Fitting a nanobody to a Desulfobacterales cytoplasmic protein

How does a binder cover a surface that is oily in one spot and charged in the next? That is the problem posed by this site on a cytoplasmic protein from Desulfobacterales, where helices, strands and loops place hydrocarbon side chains beside acids, bases and amides. Burying hydrocarbon is generally favorable, but a polar group stripped of water needs a new partner.

The target sequence, possibly one domain of the protein: MTANNDQDDIVIIPHNKLKPETLQALIEDFVGREGSDYGKVKFSFEEKMQQVRRKLRSGRAMITFDQKSQTCNIVSENDPRVKAALNPGK

The starting nanobody: QVQLQESGGGLVQAGGSLKLSCTASGLNSDDVIMGWFRQIARKKREFVASIFGVIGYINYLDSVKGRFIISRDDAKNTLYLQMNSLKPEDTAVYYCAASRLPSGFSRAEDINYWGQGTQVTVSS

The two are predicted to dock like this:
């Protein structure tokens, strides 16, 4: 089996399948990894977390599981890997 | 409070089979990745197999794929590793492992909880 067979596969995790404390920890990790504010408006850590929660509820962001690294991330609904996962075999 | 306890290690002839068990306590059952690492003498612990119950994902080290089967009994909170067609190269200390999100499960550094380890010895 070559190394190329296990790259770029992701699975979307419905955010409502995670326990609240697990979802909280995932969002905190994501927000804590963000760099400096972009643009004119500065948001507090709590405000950034609420923005992520709203995006997840509305479907504008997704929780992904990377099969190669076996890690989770939060990405935009427009991320190319999310689109590929939703339309396999296209 | 989280405890992982392995059993089922031992001595087996090449080509034989062995089944490892890992009983977990104090752990959220669905939100963790559970699996097995092994340490061959004087080497780093290497990933062997994992199961992520939330999405039903199972992964294996390429060299054990087709020979090892990971499974979980949720009612008993017990993780299993069925090891078939064993080779002398599979000789190692096998560790049960669990990782909470957002941590991954591909490297030993990702692991939050370890068992004590159980020795598996495969003779030729």
């Amino acid at each position: 089996m070559t190394a190329n067979n296990d790259q770029d596969d992701i699975v979307i995790i419905p955010h409502n399948k995670l326990k609240p404390e697990t979802l909280q920890a995932l969002i905190e990790d994501f927000v804590g990894r963000e760099g400096s504010d972009y643009g004119k408006v500065k948001f507090s850590f709590e405000e950034k977390m609420q923005q992520v929660r709203r995006k997840l509820r509305s479907g504008r962001a997704m929780i992904t599981f990377d099969q190669k690294s076996q890690t989770c991330n939060i990405v935009s609904e427009n991320d190319p890997r999310v689109k590929a996962a939703l339309n396999p075999g296209k | 409070q989280v405890q992982l306890q392995e059993s089922g290690g031992g001595l087996v002839q090449a080509g034989g089979s062995l089944k490892l068990s890992c009983t977990a306590s104090g752990l959220n059952s669905d939100d963790v990745i559970m699996g097995w690492f092994r340490q061959i003498a004087r080497k780093k612990r290497e990933f062997v197999a994992s199961i992520f119950g939330v999405i039903g994902y199972i992964n294996y080290l390429d060299s054990v794929k087709g020979r090892f089967i990971i499974s979980r009994d949720d009612a008993k909170n017990t993780l299993y590793l069925q090891m078939n067609s064993l080779k002398p190269e599979d000789t190692a200390v096998y560790y049960c492992a669990a990782s909470r999100l957002p941590s991954g499960f591909s490297r030993a550094e990702d692991i939050n909880y370890w068992g004590q380890g159980t020795q598996v010895t495969v003779s030729s």

Numbering runs sequentially along each chain, without an antibody scheme. None of these binders has been made or assayed, so all structures and binding effects are predictions.

At the start, the binder's CDR1 loop lies against target Lys19, Thr22 and Phe65. CDR2 covers target Ile13, Phe65 and their neighbors, while CDR3 reaches target Thr22, Asp29, Ser69, Gln70 and Cys72. Each round mutates the template, the best design so far, and is judged against it.

Round 1. What happens when CDR1 takes the mutation D31W?

Result: The mutation is predicted to weaken binding, and the template stays. Binder Asp31 rests against target Lys19 and Thr22, hydrogen bonding to the backbone of the first and also to the second. With tryptophan, the binder cannot be placed reliably. A bulky indole is probably a poor substitute for a small hydrogen-bond acceptor.

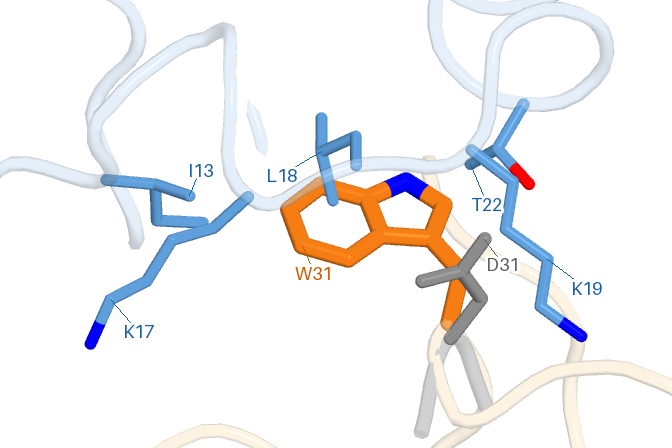
D31W is overlaid on the earlier pose, with the old side chain gray, the new one orange, and target residues including Lys19 and Thr22 blue. The close-ups each come from a single predicted structure, whose polar contacts are dashed; the text follows the consensus of the predictions, so the two can differ.

Round 2. What about D31N in CDR1, together with V54D and Y57F in CDR2?

Result: The trio scores far below the template and is dropped. Binder Asp31 loses its charge, Val54 gains one where it touched target Lys17 and Leu18, and Tyr57 loses its hydroxyl beside target Phe65 and Gln67. No dependable complex emerges, and this round cannot apportion the blame.

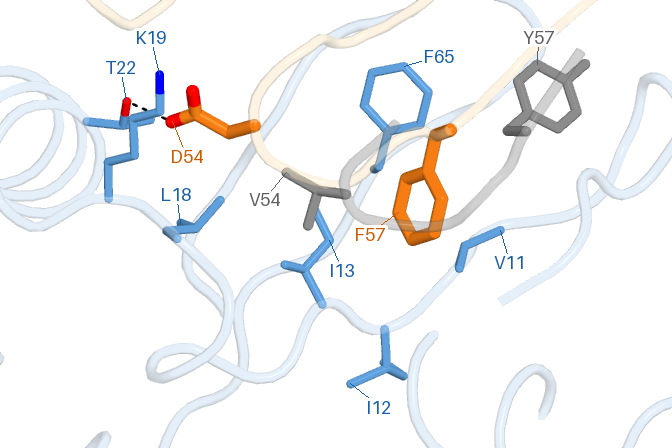
V54D and Y57F are shown with target residues including Ile13, Leu18 and Phe65.

Round 3. What does a hydroxyl do in CDR3, through F105Y?

Result: It is predicted to be harmless but no improvement, so Phe105 stays. Either ring lies against target Gln70. The tyrosine variant adds backbone hydrogen bonding to that residue, and binder Leu101 reaches target Leu26, yet these extra contacts bring no clear advantage.

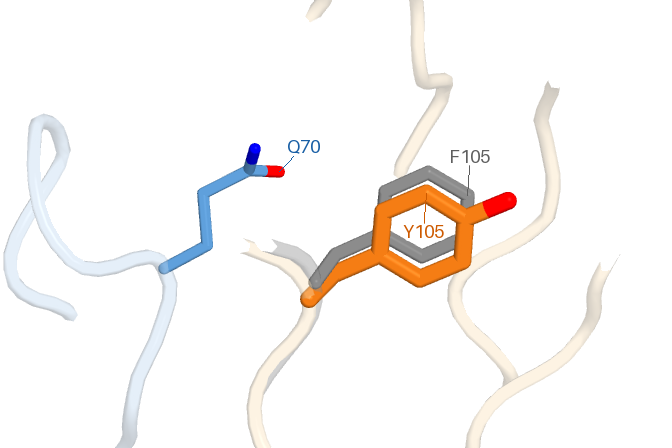
F105Y is shown beside target Gln70.

Round 4. How does the CDR2 mutation Y57L fare?

Result: It is expected to enhance affinity, and the variant becomes the template. Leucine keeps tyrosine's contacts with target Phe65 and Gln67, while binder Phe105 gains a backbone-to-backbone hydrogen bond with target Gln70. Perhaps a wholly nonpolar side chain settles more easily against the target's ring, though the contacts do not establish why.

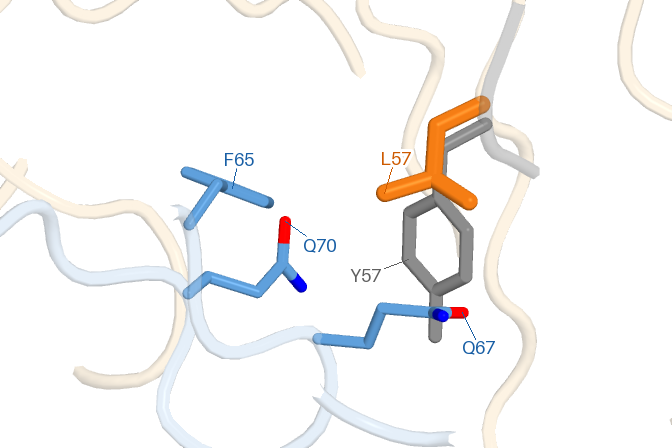
Y57L is shown with target Phe65, Gln67 and Gln70.

Round 5. Suppose CDR3 receives P102F, G104V and S106W at once?

Result: A large weakening of binding is predicted, and none is kept. Binder Pro102 sits against target Ala25, Leu26 and Asp29, Gly104 grazes target Gln70, and Ser106 hydrogen bonds to the backbone of target Ser69. Enlarging all three leaves the binder's position uncertain. Crowding is plausible, but no single mutation can be held responsible.

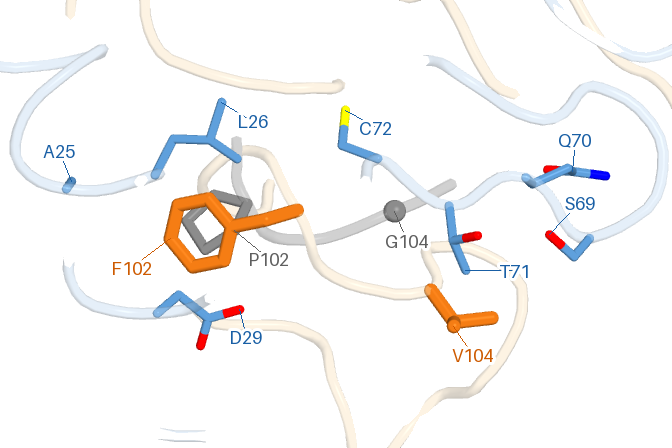
P102F and G104V are shown with target residues including Leu26, Asp29 and Gln70.

Round 6. What follows from G53S in CDR2?

Result: Predicted binding is essentially unchanged, and the template keeps glycine. Neither residue makes a lasting contact with the target, so the loop seems to accept a small side chain without profiting from it.

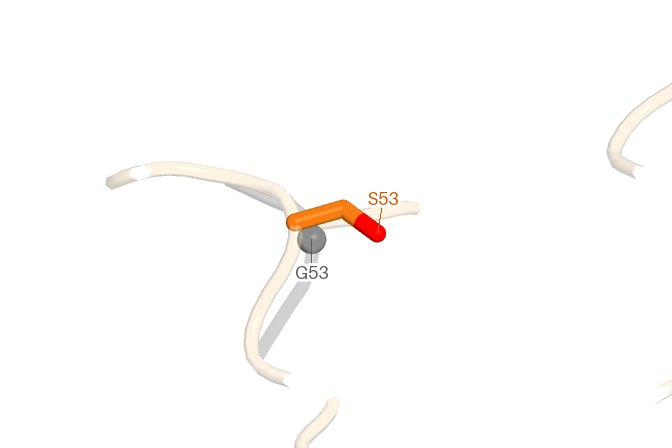
G53S is shown with no target residue near enough to draw.

Round 7. And S29L, in CDR1?

Result: This variant scores below the template and is set aside. Neither serine nor leucine at binder position 29 holds on to the target, and the one new contact is elsewhere, between binder Leu57 and target Val11. The contacts do not explain the decline.

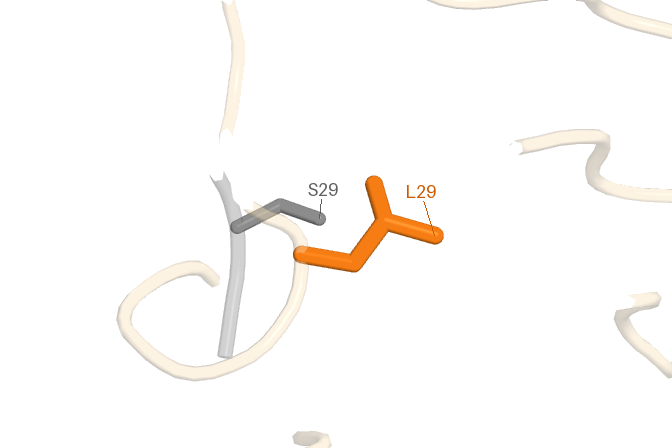
S29L appears without target residues, as none lies close enough.

Round 8. How does the interface respond to S106E in CDR3?

Result: The mutation is expected to reduce affinity sharply, so serine stays. Binder Ser106 nestles against target Ser69 and hydrogen bonds to its backbone, whereas the glutamate variant has no trustworthy placement. Glutamate is longer and cannot donate a hydrogen bond, so it may be unable to reproduce that close fit, even with target Lys68 nearby.

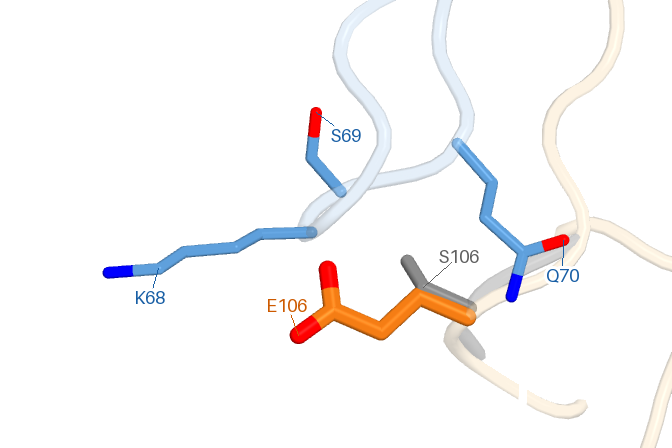
S106E is shown with target Lys68, Ser69 and Gln70.

Round 9. What does the same substitution do in CDR2, as S50E?

Result: It is predicted to be very harmful and is discarded. Binder Ser50 hydrogen bonds to target Gln70, and with glutamate the complex becomes uncertain. Glutamate can pair with an amide in principle, but here its length and charge probably cannot be accommodated.

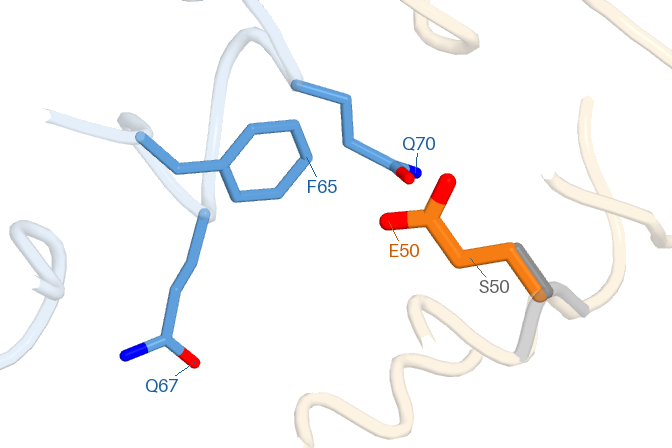
S50E is overlaid on the earlier pose, near target Phe65, Gln67 and Gln70.

Round 10. What comes of L101D in CDR3?

Result: Binding is predicted to weaken, and leucine is retained. Binder Leu101 fits against target Thr22, Leu26 and Cys72. Aspartate keeps no stable contact, and the binder adopts a different pose. This suggests a largely nonpolar patch that offers a carboxylate little in exchange for its water.

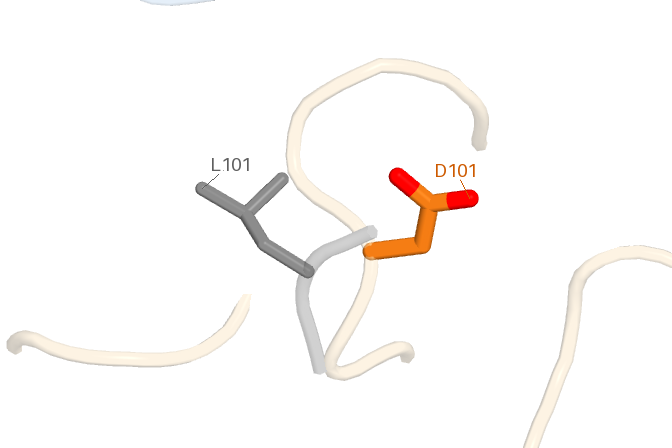
L101D is shown with the old binder overlaid on the new pose and no target residue close enough to draw.

Round 11. What does D31N do by itself?

Result: It scores far below the template, which keeps Asp31. That aspartate touches target Lys19 and hydrogen bonds to target Thr22, and the asparagine variant cannot be positioned with confidence. Since the two side chains are similar in size, charge or the pair of accepting oxygens probably matters. This mutation could have been enough to spoil round 2, although the template differed then.

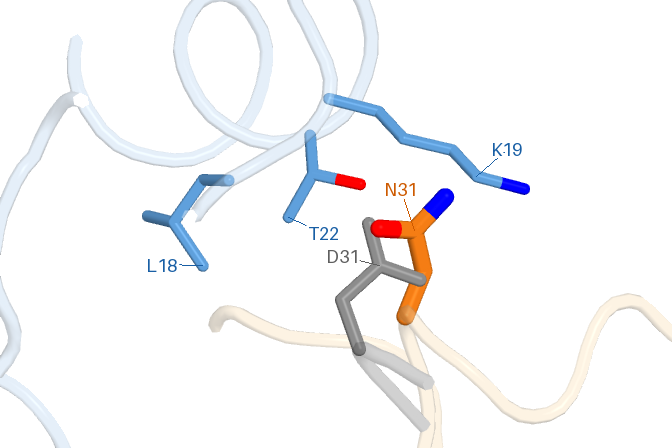
D31N is overlaid on the earlier pose, beside target Leu18, Lys19 and Thr22.

Round 12. How about a small, neutral residue in CDR3, with L101S?

Result: A large drop in affinity is expected, and the template stands. Leucine's contacts with target Thr22, Leu26 and Cys72 give way to an unreliable complex. With both aspartate and serine faring poorly, the likely requirement is hydrocarbon bulk, beyond the mere absence of charge.

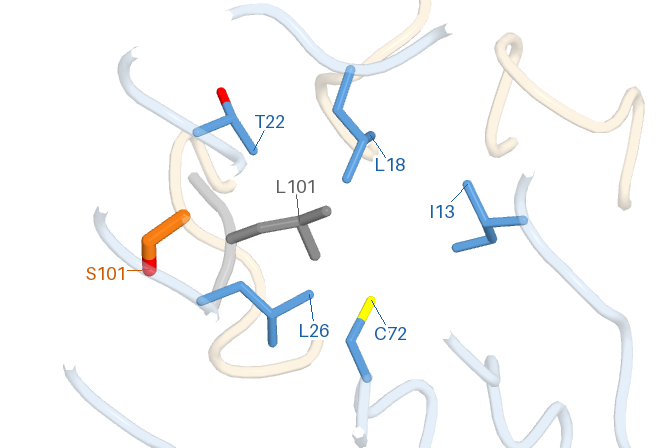
L101S is shown with target residues including Thr22, Leu26 and Cys72.

Round 13. What happens when L57F in CDR2 joins P102A and D110N in CDR3?

Result: The combination is predicted to strengthen binding greatly, and all three enter the template. Binder Phe57 keeps leucine's contacts with target Phe65 and Gln67 and extends to Gln70. Ala102 gives up proline's contacts with target Ala25 and Leu26, keeps Asp29, and hydrogen bonds through its backbone to target Arg33. Binder position 110 has no persistent contact before or after.

The surroundings shift too. Binder Asp30 forms a salt bridge with target Lys19, and binder Ile33 trades target Phe65 for Gln70, while binder Ile55 and Leu101 lose target Val11 and Thr22, respectively. The credit belongs to the set, since no mutation is isolated.

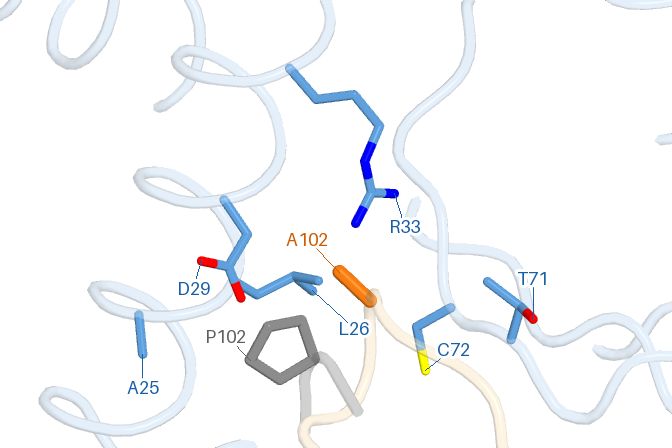
P102A is shown with target residues including Leu26, Asp29 and Arg33.

Round 14. What is the effect of S103L in CDR3?

Result: It is predicted to be strongly harmful, so Ser103 remains. Serine brushes target Arg33 and Thr71, and leucine brushes only Thr71. Some contacts appear elsewhere, including binder Leu101 with target Leu18, but binder Asp30 loses its salt bridge to target Lys19 and binder Phe105 its backbone bond to target Ser69. A residue at the margin may thus influence how the whole binder sits.

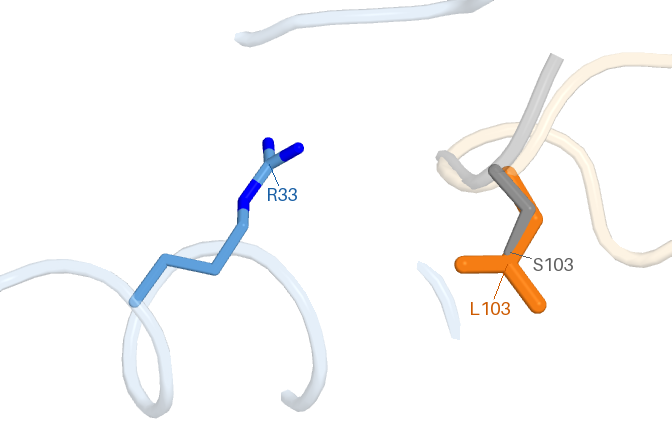
S103L is shown beside target Arg33.

Round 15. How does S29L behave in the present template?

Result: It scores about level with the template and is not adopted. Binder position 29 again stays clear of the target, though binder Leu101 gains a contact with target Leu18. Comparison with round 7 suggests that a mutation's effect depends on its background.

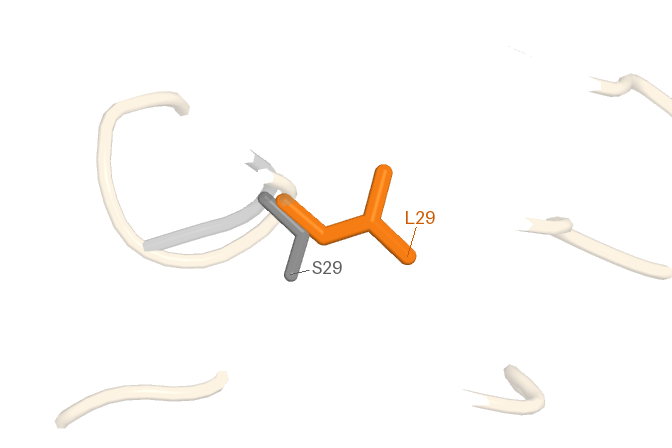
S29L is shown, with the target too distant for any residue to be drawn.

Round 16. What does A102T do in CDR3?

Result: Expected affinity hardly moves, and alanine stays. Threonine still touches target Asp29, but the backbone bond to target Arg33 disappears. Binder Ile33 regains target Phe65, while binder Phe105 loses its backbone bond to target Gln70. There seems to be room for a larger residue, though threonine finds no new partner.

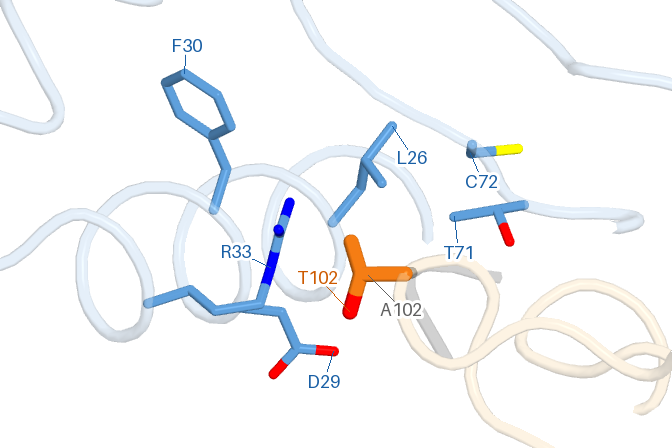
A102T is shown with target residues including Leu26, Asp29 and Arg33.

Round 17. What if F52L in CDR2 accompanies A102Y and F105G in CDR3?

Result: The set scores far below the template and is rejected. It removes the ring of binder Phe52 from target Ile13, Phe65 and Cys72, and that of binder Phe105 from target Gln70, while adding one where Ala102 meets target Asp29. No credible placement results. Lost surface, crowding or a looser loop could each contribute.

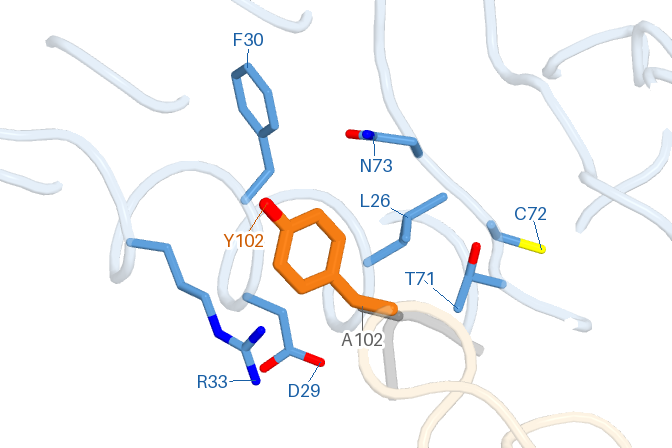
A102Y is shown with target residues including Asp29, Phe30 and Arg33.

Round 18. And F52Y in CDR2, with R100Y and S106N in CDR3?

Result: These are expected to reduce affinity greatly, and the template is unchanged. Binder Phe52 acquires a hydroxyl in nonpolar surroundings, Arg100 loses the charge behind its salt bridge to target Asp29, and Ser106 grows beside target Ser69. The complex is again uncertain, and the three effects cannot be separated.

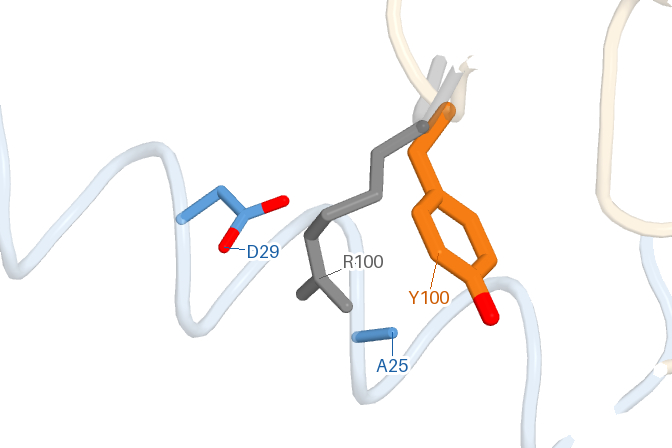
R100Y is overlaid on the earlier pose, near target Ala25 and Asp29.

Round 19. What does A102L do in CDR3?

Result: Leucine is predicted to be helpful and joins the template. Alanine touched target Asp29 and made a backbone bond to Arg33. Leucine lacks that bond but fits among target Leu26, Asp29, Phe30, Arg33, Cys72 and Asn73, apparently filling a hollow between helix and strand that threonine does not. Binder Phe47 also reaches target Gln70, and binder Leu101 reaches target Leu26. The predicted gain comes despite binder Arg100 now lying near the like charge of target Arg33.

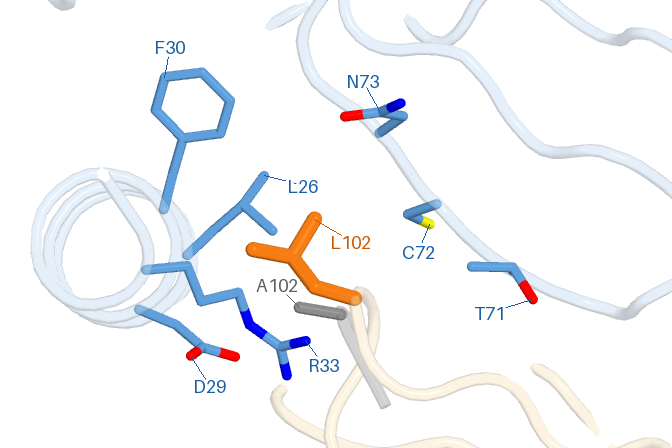
A102L is shown with target Leu26, Asp29, Phe30, Arg33, Thr71, Cys72 and Asn73.

The design from round 19 is the best overall. It differs from the start by Y57F, P102L and D110N, has a confidently modelled interface, and is predicted to bind much more strongly.

Its sequence: QVQLQESGGGLVQAGGSLKLSCTASGLNSDDVIMGWFRQIARKKREFVASIFGVIGFINYLDSVKGRFIISRDDAKNTLYLQMNSLKPEDTAVYYCAASRLLSGFSRAENINYWGQGTQVTVSS

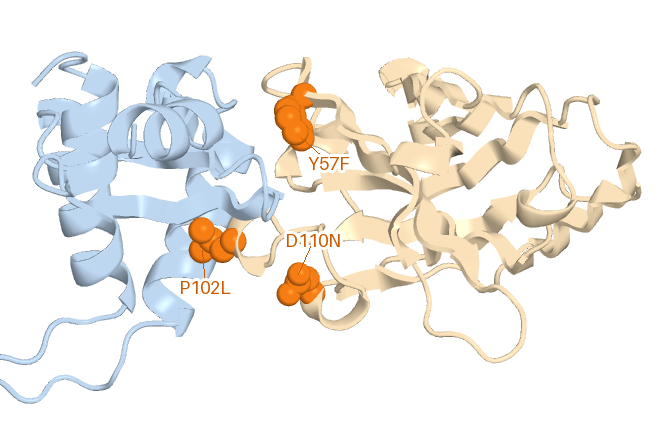
The final complex is shown with the target pale blue, the binder pale orange, and side chains that differ from the start as orange spheres.

So what does this target want from a binder? The predictions favor hydrophobic side chains at the center: binder Leu101 and Leu102 against target Leu26 and Cys72, with Leu102 also reaching target Phe30. Binder Phe52, Ile55 and Phe57 cover target Phe65, though only position 57 is tested alone, and there leucine scores above tyrosine. At binder position 105, either phenylalanine or tyrosine serves against target Gln70, while the backbone pairs with the target's.

Around that center, the predictions favor specific polar partners: binder Asp31 for target Thr22, Ser50 for target Gln70, Ser103 for target Arg33 and Ser106 for target Ser69. Salt bridges from binder Asp30 to target Lys19 and from binder Arg100 to target Asp29 complete the modelled interface, though neither is tested in isolation.

They argue against replacing binder Asp31, even with asparagine, and against small polar residues at 101, glutamate at 50 or 106, and leucine at 103. Aromatic rings at 102 appear only in unfavorable combinations, so leucine is the best-supported choice there.